Nanobody variants against an archaeal K Homology domain protein

The target was a K Homology domain-containing protein from Archaea, and the sequence used may be a single domain of it.

Target sequence: MIKTINMQVMRYINLFAKISKIPPKHCFLYNNTIIFVVPENKVSLAIGENGSNIKKISKILERKIKVVMQPNGVEDAEKFIATIIYPTEMKGVEIDGEHLIINAGSQNKAMLIGRNKVRLEEMKKIIKNYFGKELRIV

The binder was a nanobody (VHH) of 118 residues, starting from this sequence: EVKLVESGGGLVQPGGSLRLSCAASGFTVRFNEMGWYRQTPGKQRDLVADINYRGITNYGDSVKGRFTISRDNTKNTVYLQMNSLKPEDTAVYYCAAKIDGLYGETYWGQGTQVTVSS

The predicted pose of the binder on its target:
Amino acid sequence: MIKTINMQVMRYINLFAKISKIPPKHCFLYNNTIIFVVPENKVSLAIGENGSNIKKISKILERKIKVVMQPNGVEDAEKFIATIIYPTEMKGVEIDGEHLIINAGSQNKAMLIGRNKVRLEEMKKIIKNYFGKELRIV
Amino acid sequence: EVKLVESGGGLVQPGGSLRLSCAASGFTVRFNEMGWYRQTPGKQRDLVADINYRGITNYGDSVKGRFTISRDNTKNTVYLQMNSLKPEDTAVYYCAAKIDGLYGETYWGQGTQVTVSS
């Protein structure tokens, strides 16, 4: 299991780099989507003209994928999270001490939590890894 | 469903002004790149102005100093203020959105006609 997951992640990274010509900085899963993190100035290049690179990668992997920019601290958290959760919307993000608060609204809150809290747990790990913050959704 | 609805086009005299509006739904304008393009018959769509999520604007050379792109994030709406209009500005104006979470695809509105004529 653990070996298979690690080999799978390396396969995603290698394919992405081969097709897009942009090695991703990170790769993780959210909501059945493979998220590739690239430098901000490389996002458009990685995506390709009319999404051509991403469409090829998605077809080969038979998975939905997204390209997001590497955030430079909490000032980029709102854009980073917005891209990851799309098409689910949020009202915004607030930093309150050691907490990062997603202001979702009642309908969107349920979608961000997900069945059996799966999406909530995925986002908690992402927020902790990238910003060192404890996630709250309101 | 992503939707872009332009309004504010019309007939105007040379030297006049118009303000175009683009009401967006299905995504949040604040987080995404928005733009205005224009097209005359038989030609490709040309960039008029765009604005990125940081609020940085870019303009086509022929409209610099005369046109201003802006947005109202509380109304999820993008504007194009067009001043000192010339007959050469006559075109169909399209609102466009690039939504990062959708493979970088460009979404287009239906267009609004601007005619500059005496």

The site spanned helices, strands and loops of the target. It mixed charged residues (Glu40, Lys55, Asp76, Glu78, Lys79, Glu89) with nonpolar and aromatic ones (Ile54, Met69, Ala82, Tyr86, Met90). The nanobody met it mainly through Arg30 and Phe31 in CDR1, Tyr53 and Arg54 in CDR2, and Ile99, Asp100, Leu102, Tyr103 and Glu105 in CDR3. Numbering is sequential along each chain and follows no antibody scheme.

All structures and binding changes were computed by a structure prediction model, and none was measured. Each variant carried substitutions in the binder and was built on and compared with the best design so far, called the baseline.

Next to the starting design, the F31Y variant was predicted to bind the target far better. Phe31 in CDR1 had rested against target Glu78, Ala82 and Met90, with a hydrogen bond from its backbone to Lys79. Tyrosine kept that bond, lay against Glu78, Lys79 and Ala82, and added a hydrogen bond to Glu78. Its hydroxyl probably suited a spot where the ring already bordered a carboxylate. Farther away, binder Tyr103 gained a backbone hydrogen bond with target Gly51. This variant became the baseline.

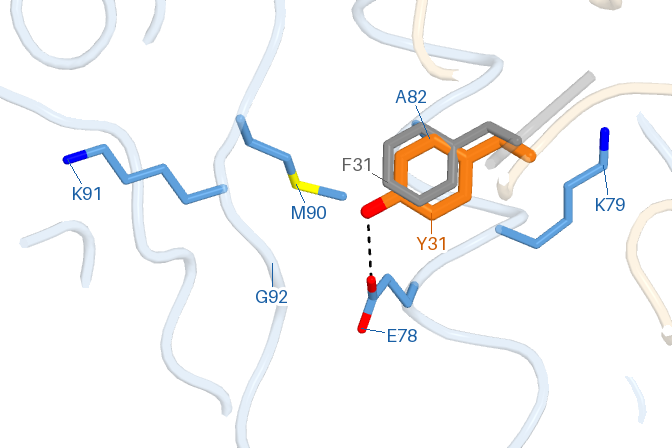
F31Y, with the old side chain in gray, the new one in orange, and target residues including Glu78, Lys79 and Ala82 in blue. Each close-up shows one of several predicted models, with close polar atoms joined by dashes; the text goes by what most predictions agree on, which may be fewer bonds.

With Y53W in place, the binder outperformed the baseline in the prediction. Tyr53 in CDR2 had hydrogen-bonded to target Glu40 and touched Glu40, Met69 and Lys79. Tryptophan retained the hydrogen bond and the packing against Met69 and Lys79. It found no new partner, but its broader ring may have covered the methionine and the lysine's hydrocarbon stem more fully. Y53W was carried forward with F31Y.

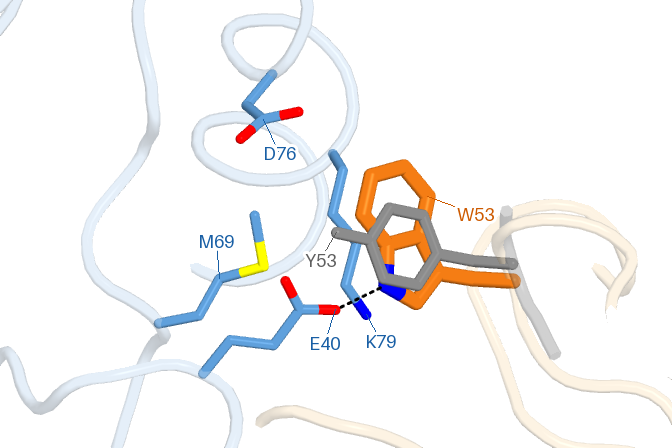
Y53W beside target Glu40, Met69, Asp76 and Lys79.

After T28S, the predicted affinity for the target was about the same. Threonine and serine at this CDR1 position both only grazed target Glu89, so the lost methyl group had apparently contributed little. The baseline kept Thr28.

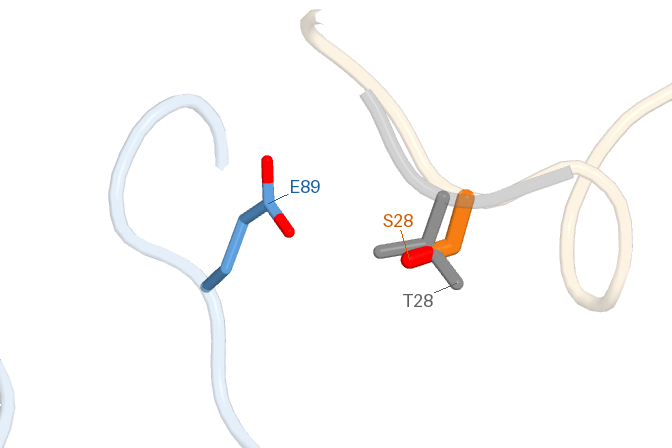
T28S beside target Glu89.

Compared with the baseline, the variant combining W53K and G101Y was predicted to bind far worse. The model could not place it reliably, leaving its contacts unknown. Lysine removed the ring that had covered target Met69 and Lys79 and could have put a positive charge near Lys79. In CDR3, Gly101 had lightly brushed target Lys66, Val67 and Thr83, where a tyrosine might not fit. Either substitution could have been responsible, and neither was kept.

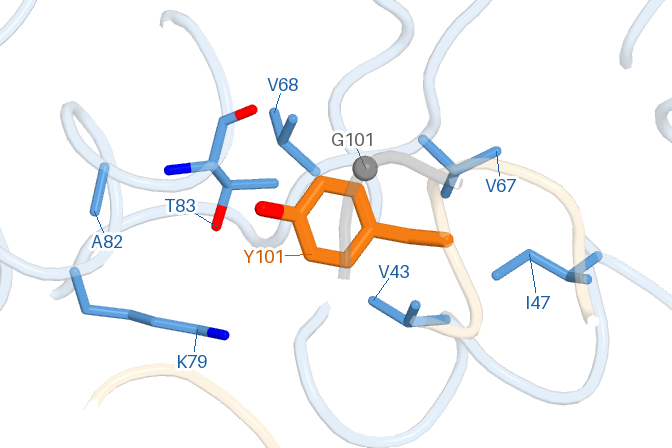
G101Y laid onto the earlier design's pose, near target Ile47, Val67, Lys79 and Thr83.

With W53L alone, the modelled binder fell far short of the baseline and had no dependable placement on the target. Leucine is hydrophobic, but it offers neither a flat face for target Met69 and Lys79 nor a side-chain donor for Glu40. Nonpolar character alone therefore seemed insufficient here, and Trp53 stayed.

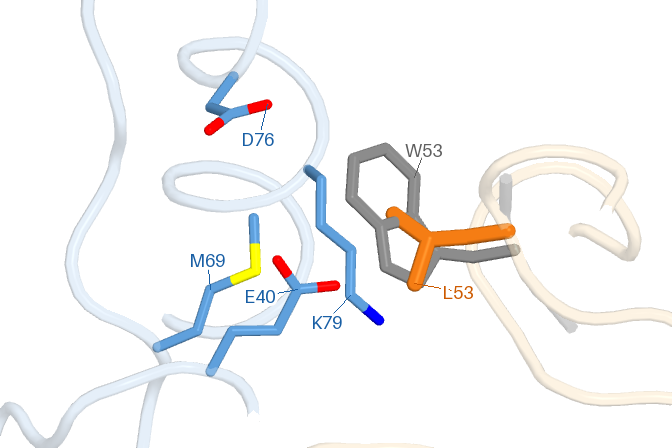
W53L with target Glu40, Met69, Asp76 and Lys79.

After Y31P, the computed affinity was far lower. Proline kept the backbone hydrogen bond to target Lys79 and the contact with Ala82, but gave up the hydrogen bond to Glu78 and the packing along Glu78 and Lys79. The effects reached the other loops: binder Trp53 lost its bond to target Glu40 and came against Asp76, while binder Leu102 left target Tyr86. The missing aromatic ring and proline's constrained backbone may both have disturbed the fit. Tyr31 was retained.

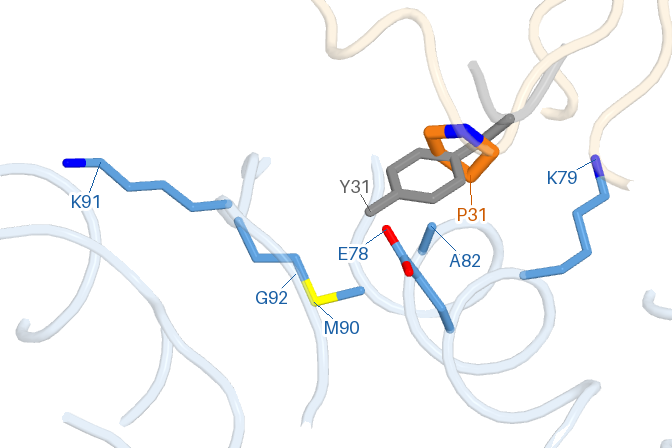
Y31P near target Glu78, Lys79, Ala82 and Met90.

Against the baseline, the variant with R30F and W53A was expected to bind far worse, and it docked in a different pose. Arg30 in CDR1 had formed a salt bridge with target Glu78, whereas Phe30 only skimmed target Pro23. Ala53 held no consistent contact in place of those tryptophan had made with Glu40, Met69 and Lys79. Removing a charge pair and a large ring together probably left too little to hold the original pose, though their shares could not be separated. Both substitutions were dropped.

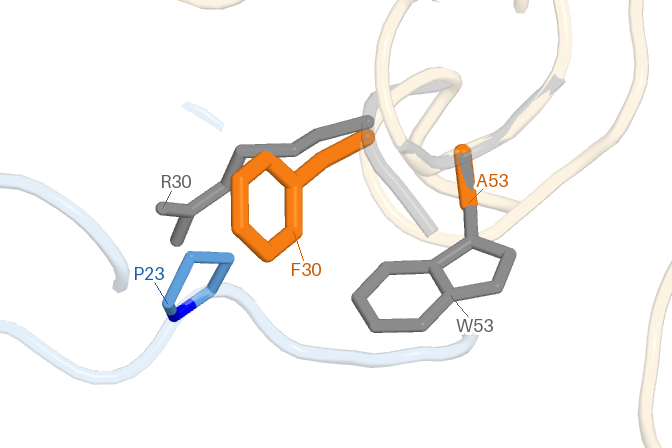
R30F and W53A, with the earlier binder laid onto the variant's pose and target Pro23 drawn.

With D100T and Y103F in CDR3, the binder underperformed the baseline in the model. The salt bridge from Asp100 to target Lys79 became a hydrogen bond from an uncharged threonine. Phe103 lay against target Ile54 and Lys55 as tyrosine had, and its backbone bonded to that of Gly51. The lost charge pair seemed the likelier cause, but neither substitution was tested alone. The baseline was unchanged.

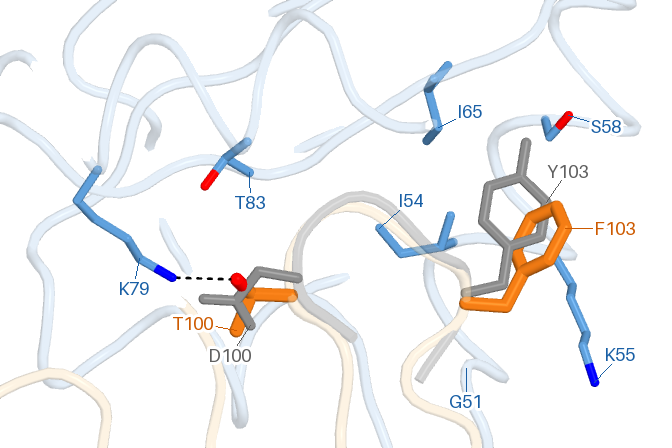
D100T and Y103F with target Gly51, Ile54, Lys55, Lys79 and Thr83.

After Y31Q and Y103L, the predicted affinity was far lower, and the model gave no trustworthy arrangement of the complex. Glutamine can form hydrogen bonds but lacks the ring that Tyr31 had laid against target Glu78, Lys79 and Ala82. Leucine replaced a second ring, next to target Ile54 and Lys55. The earlier sensitivity of binder position 31 made it a plausible source of the loss, without excluding position 103. The pair was set aside.

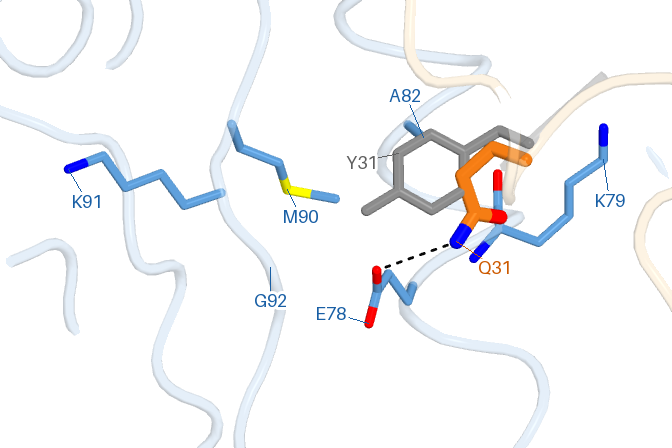
Y31Q near target Glu78, Lys79, Ala82 and Met90.

Next to the baseline, the R54S variant was predicted to bind far worse, and its position on the target was uncertain. Arg54 in CDR2 had formed salt bridges with both Glu40 and Asp76 of the target. Serine has neither the charge nor the reach to do so, which suggested that pairing with this acidic patch helped anchor the nanobody. Arg54 stayed.

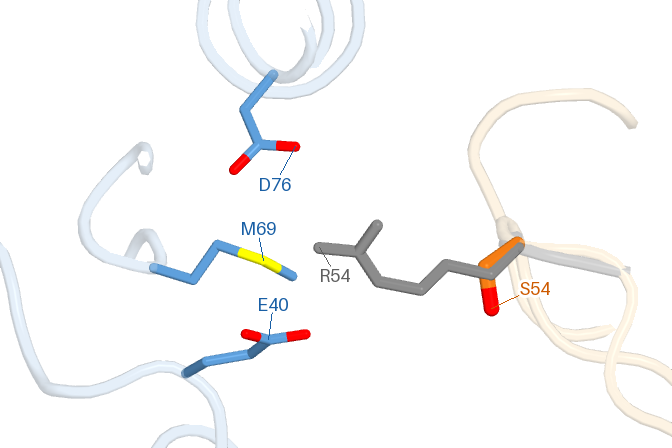
R54S beside target Glu40, Met69 and Asp76.

With T28K and Y31H in place, the binder's computed performance was far below the baseline's. The contacts did not explain so large a drop. His31 reproduced tyrosine's hydrogen bonds and its packing against target Glu78, Lys79 and Ala82, while Lys28 traded a faint touch on target Glu89 for one on Met90. The smaller, more polar histidine ring may have made the same contacts less well, but the lysine could also have contributed. Neither was adopted.

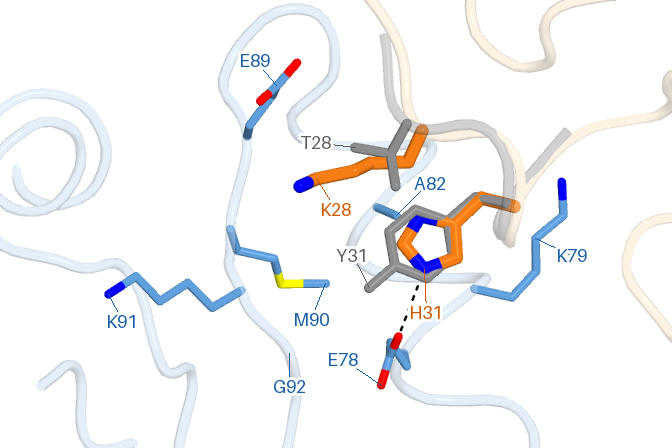
T28K and Y31H with target Glu78, Lys79, Ala82, Glu89 and Met90.

After Y103S, the modelled affinity was essentially unchanged. Serine gave up the ring's packing against target Ile54 and Lys55 and made a backbone hydrogen bond with Gly51. Nearby, binder Gly101 gained a backbone bond with target Val67, and binder Leu102 settled against target Lys66. Either the ring had added little or these new CDR3 contacts made up for it. The baseline stood.

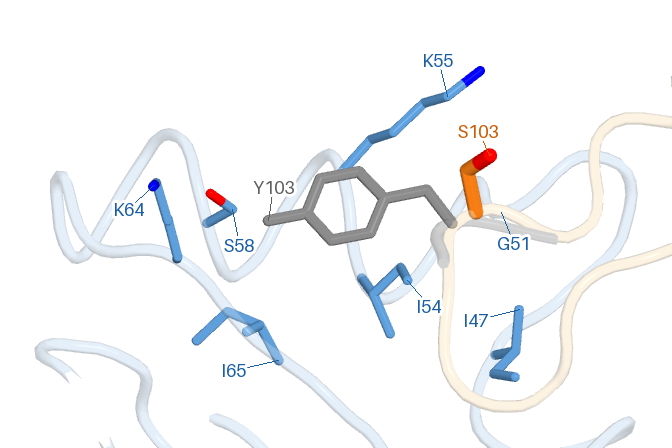
Y103S near target Ile47, Gly51, Ile54 and Lys55.

Relative to the baseline, the variant carrying F27R and W53Q was predicted to bind far worse. In CDR1, Arg27 preserved phenylalanine's contact with target Tyr86 and added packing and a salt bridge with Glu89. Gln53 still bonded to target Glu40 and touched Lys79, but no longer covered Met69. Elsewhere, binder Asp100 met target Thr83, and binder Leu102 parted from Tyr86. The result fit a need for an aromatic ring at position 53, although F27R was not tested separately. An extra salt bridge was no guarantee of improvement, and the variant was dropped.

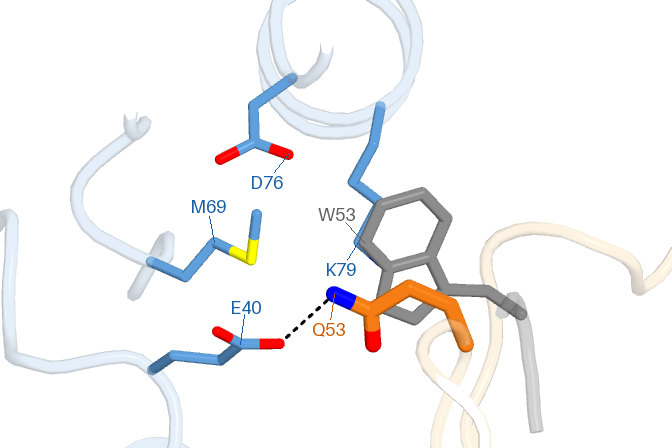
W53Q beside target Glu40, Met69, Asp76 and Lys79.

With T28K and I99L, the binder trailed the baseline in the prediction. Where Thr28 had scarcely reached target Glu89, Lys28 hydrogen-bonded to the backbone of Met90. Leu99 in CDR3 leaned on target Tyr86, as isoleucine had. These contacts showed no obvious loss, though leucine's different branching may have matched the tyrosine ring less closely. Neither substitution was carried forward.

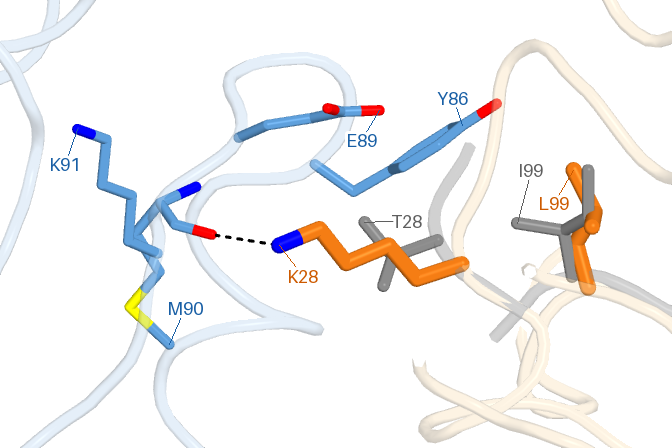
T28K and I99L with target Tyr86, Glu89, Met90 and Lys91.

After I99F, the expected affinity was lower. Phenylalanine also contacted target Tyr86, so the difference presumably lay in the quality of the fit. Together with the preceding variant, this hinted that isoleucine's compact, branched shape mattered more than added bulk or aromatic character. Ile99 remained.

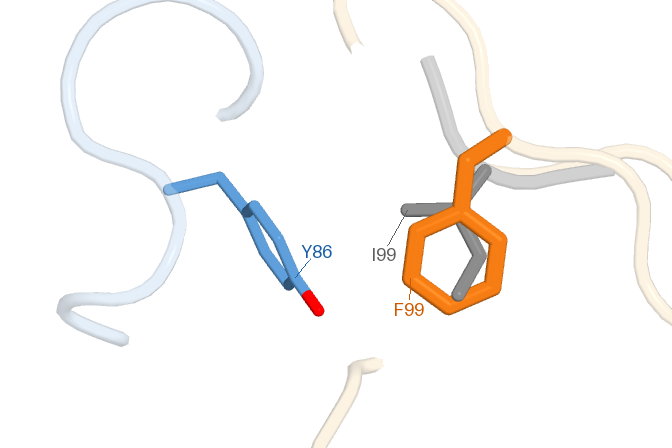
I99F beside target Tyr86.

Next to the baseline, the variant with T28R and Y103G was predicted to bind better. Arg28 packed against target Glu89, which threonine had only grazed. Its length and positive charge plausibly suited that acidic neighbor, although no salt bridge appeared. Gly103 replaced the ring's packing on target Ile54 and Lys55 with glancing contacts to Ile47, Asn50, Gly51 and Ile54, perhaps letting CDR3 settle more easily. Neither substitution was made alone, so the gain belonged to the pair, and both entered the baseline.

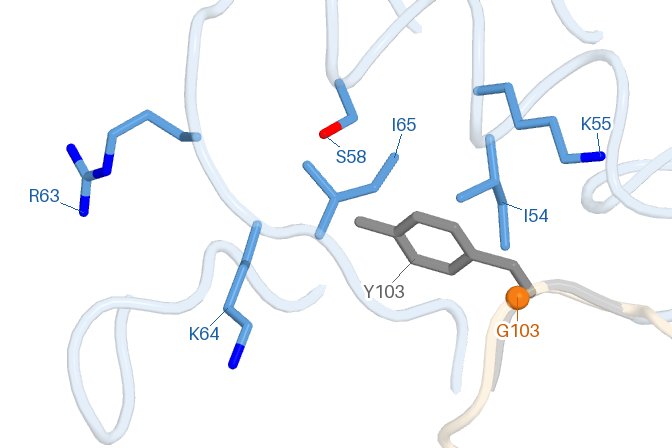
Y103G near target Ile54, Lys55, Ser58 and Ile65.

With W53Y restoring the starting residue, the modelled binder underperformed this new baseline. Tyrosine still lay against target Met69 and Lys79 but lacked tryptophan's hydrogen bond to Glu40. Tyrosine had made that bond in an earlier background and still ranked below tryptophan, so ring size or geometry probably mattered as well. Trp53 was kept.

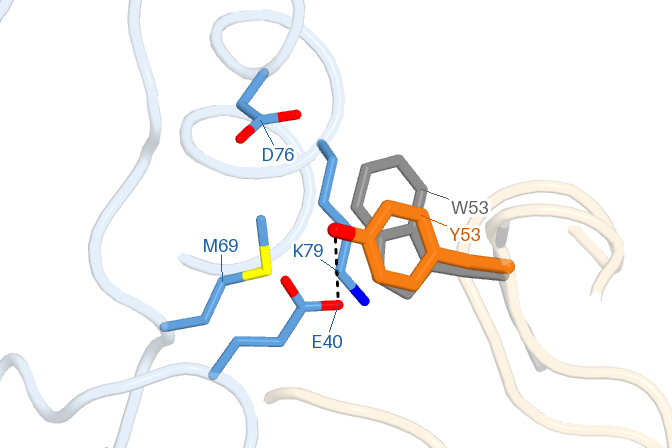
W53Y with target Glu40, Met69, Asp76 and Lys79.

The best design overall carried T28R, F31Y, Y53W and Y103G. It was predicted to bind far better than the starting nanobody, and its interface was modelled with confidence.

Final sequence: EVKLVESGGGLVQPGGSLRLSCAASGFRVRYNEMGWYRQTPGKQRDLVADINWRGITNYGDSVKGRFTISRDNTKNTVYLQMNSLKPEDTAVYYCAAKIDGLGGETYWGQGTQVTVSS

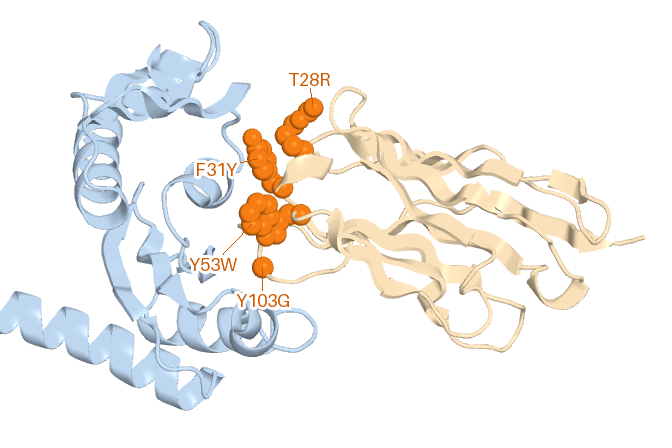
The whole final complex, with the target in pale blue, the binder in pale orange and the side chains that differ from the start as orange spheres.

The predictions favored a binder built around two aromatic residues that could also donate hydrogen bonds: Tyr31 against target Glu78, Lys79 and Ala82, and Trp53 against target Glu40, Met69 and Lys79. Complementary charges surrounded them, with binder Arg54 paired to target Glu40 and Asp76, Arg30 to Glu78, and Asp100 to Lys79. The evidence was firmest for Arg54, since the other two were changed only alongside a second substitution. Target Tyr86 was met by the binder's hydrophobic Phe27, Ile99 and Leu102 and by the backbone of Gly26, with isoleucine the preferred residue among those tried at 99.

Binder positions 28 and 103 allowed more freedom, each tolerating serine and together favoring arginine at 28 with glycine at 103. The predictions argued against smaller or nonaromatic residues at 53, replacing the tyrosine at 31, enlarging 99 to phenylalanine, and removing the charges that faced the target's acidic patch and Lys79.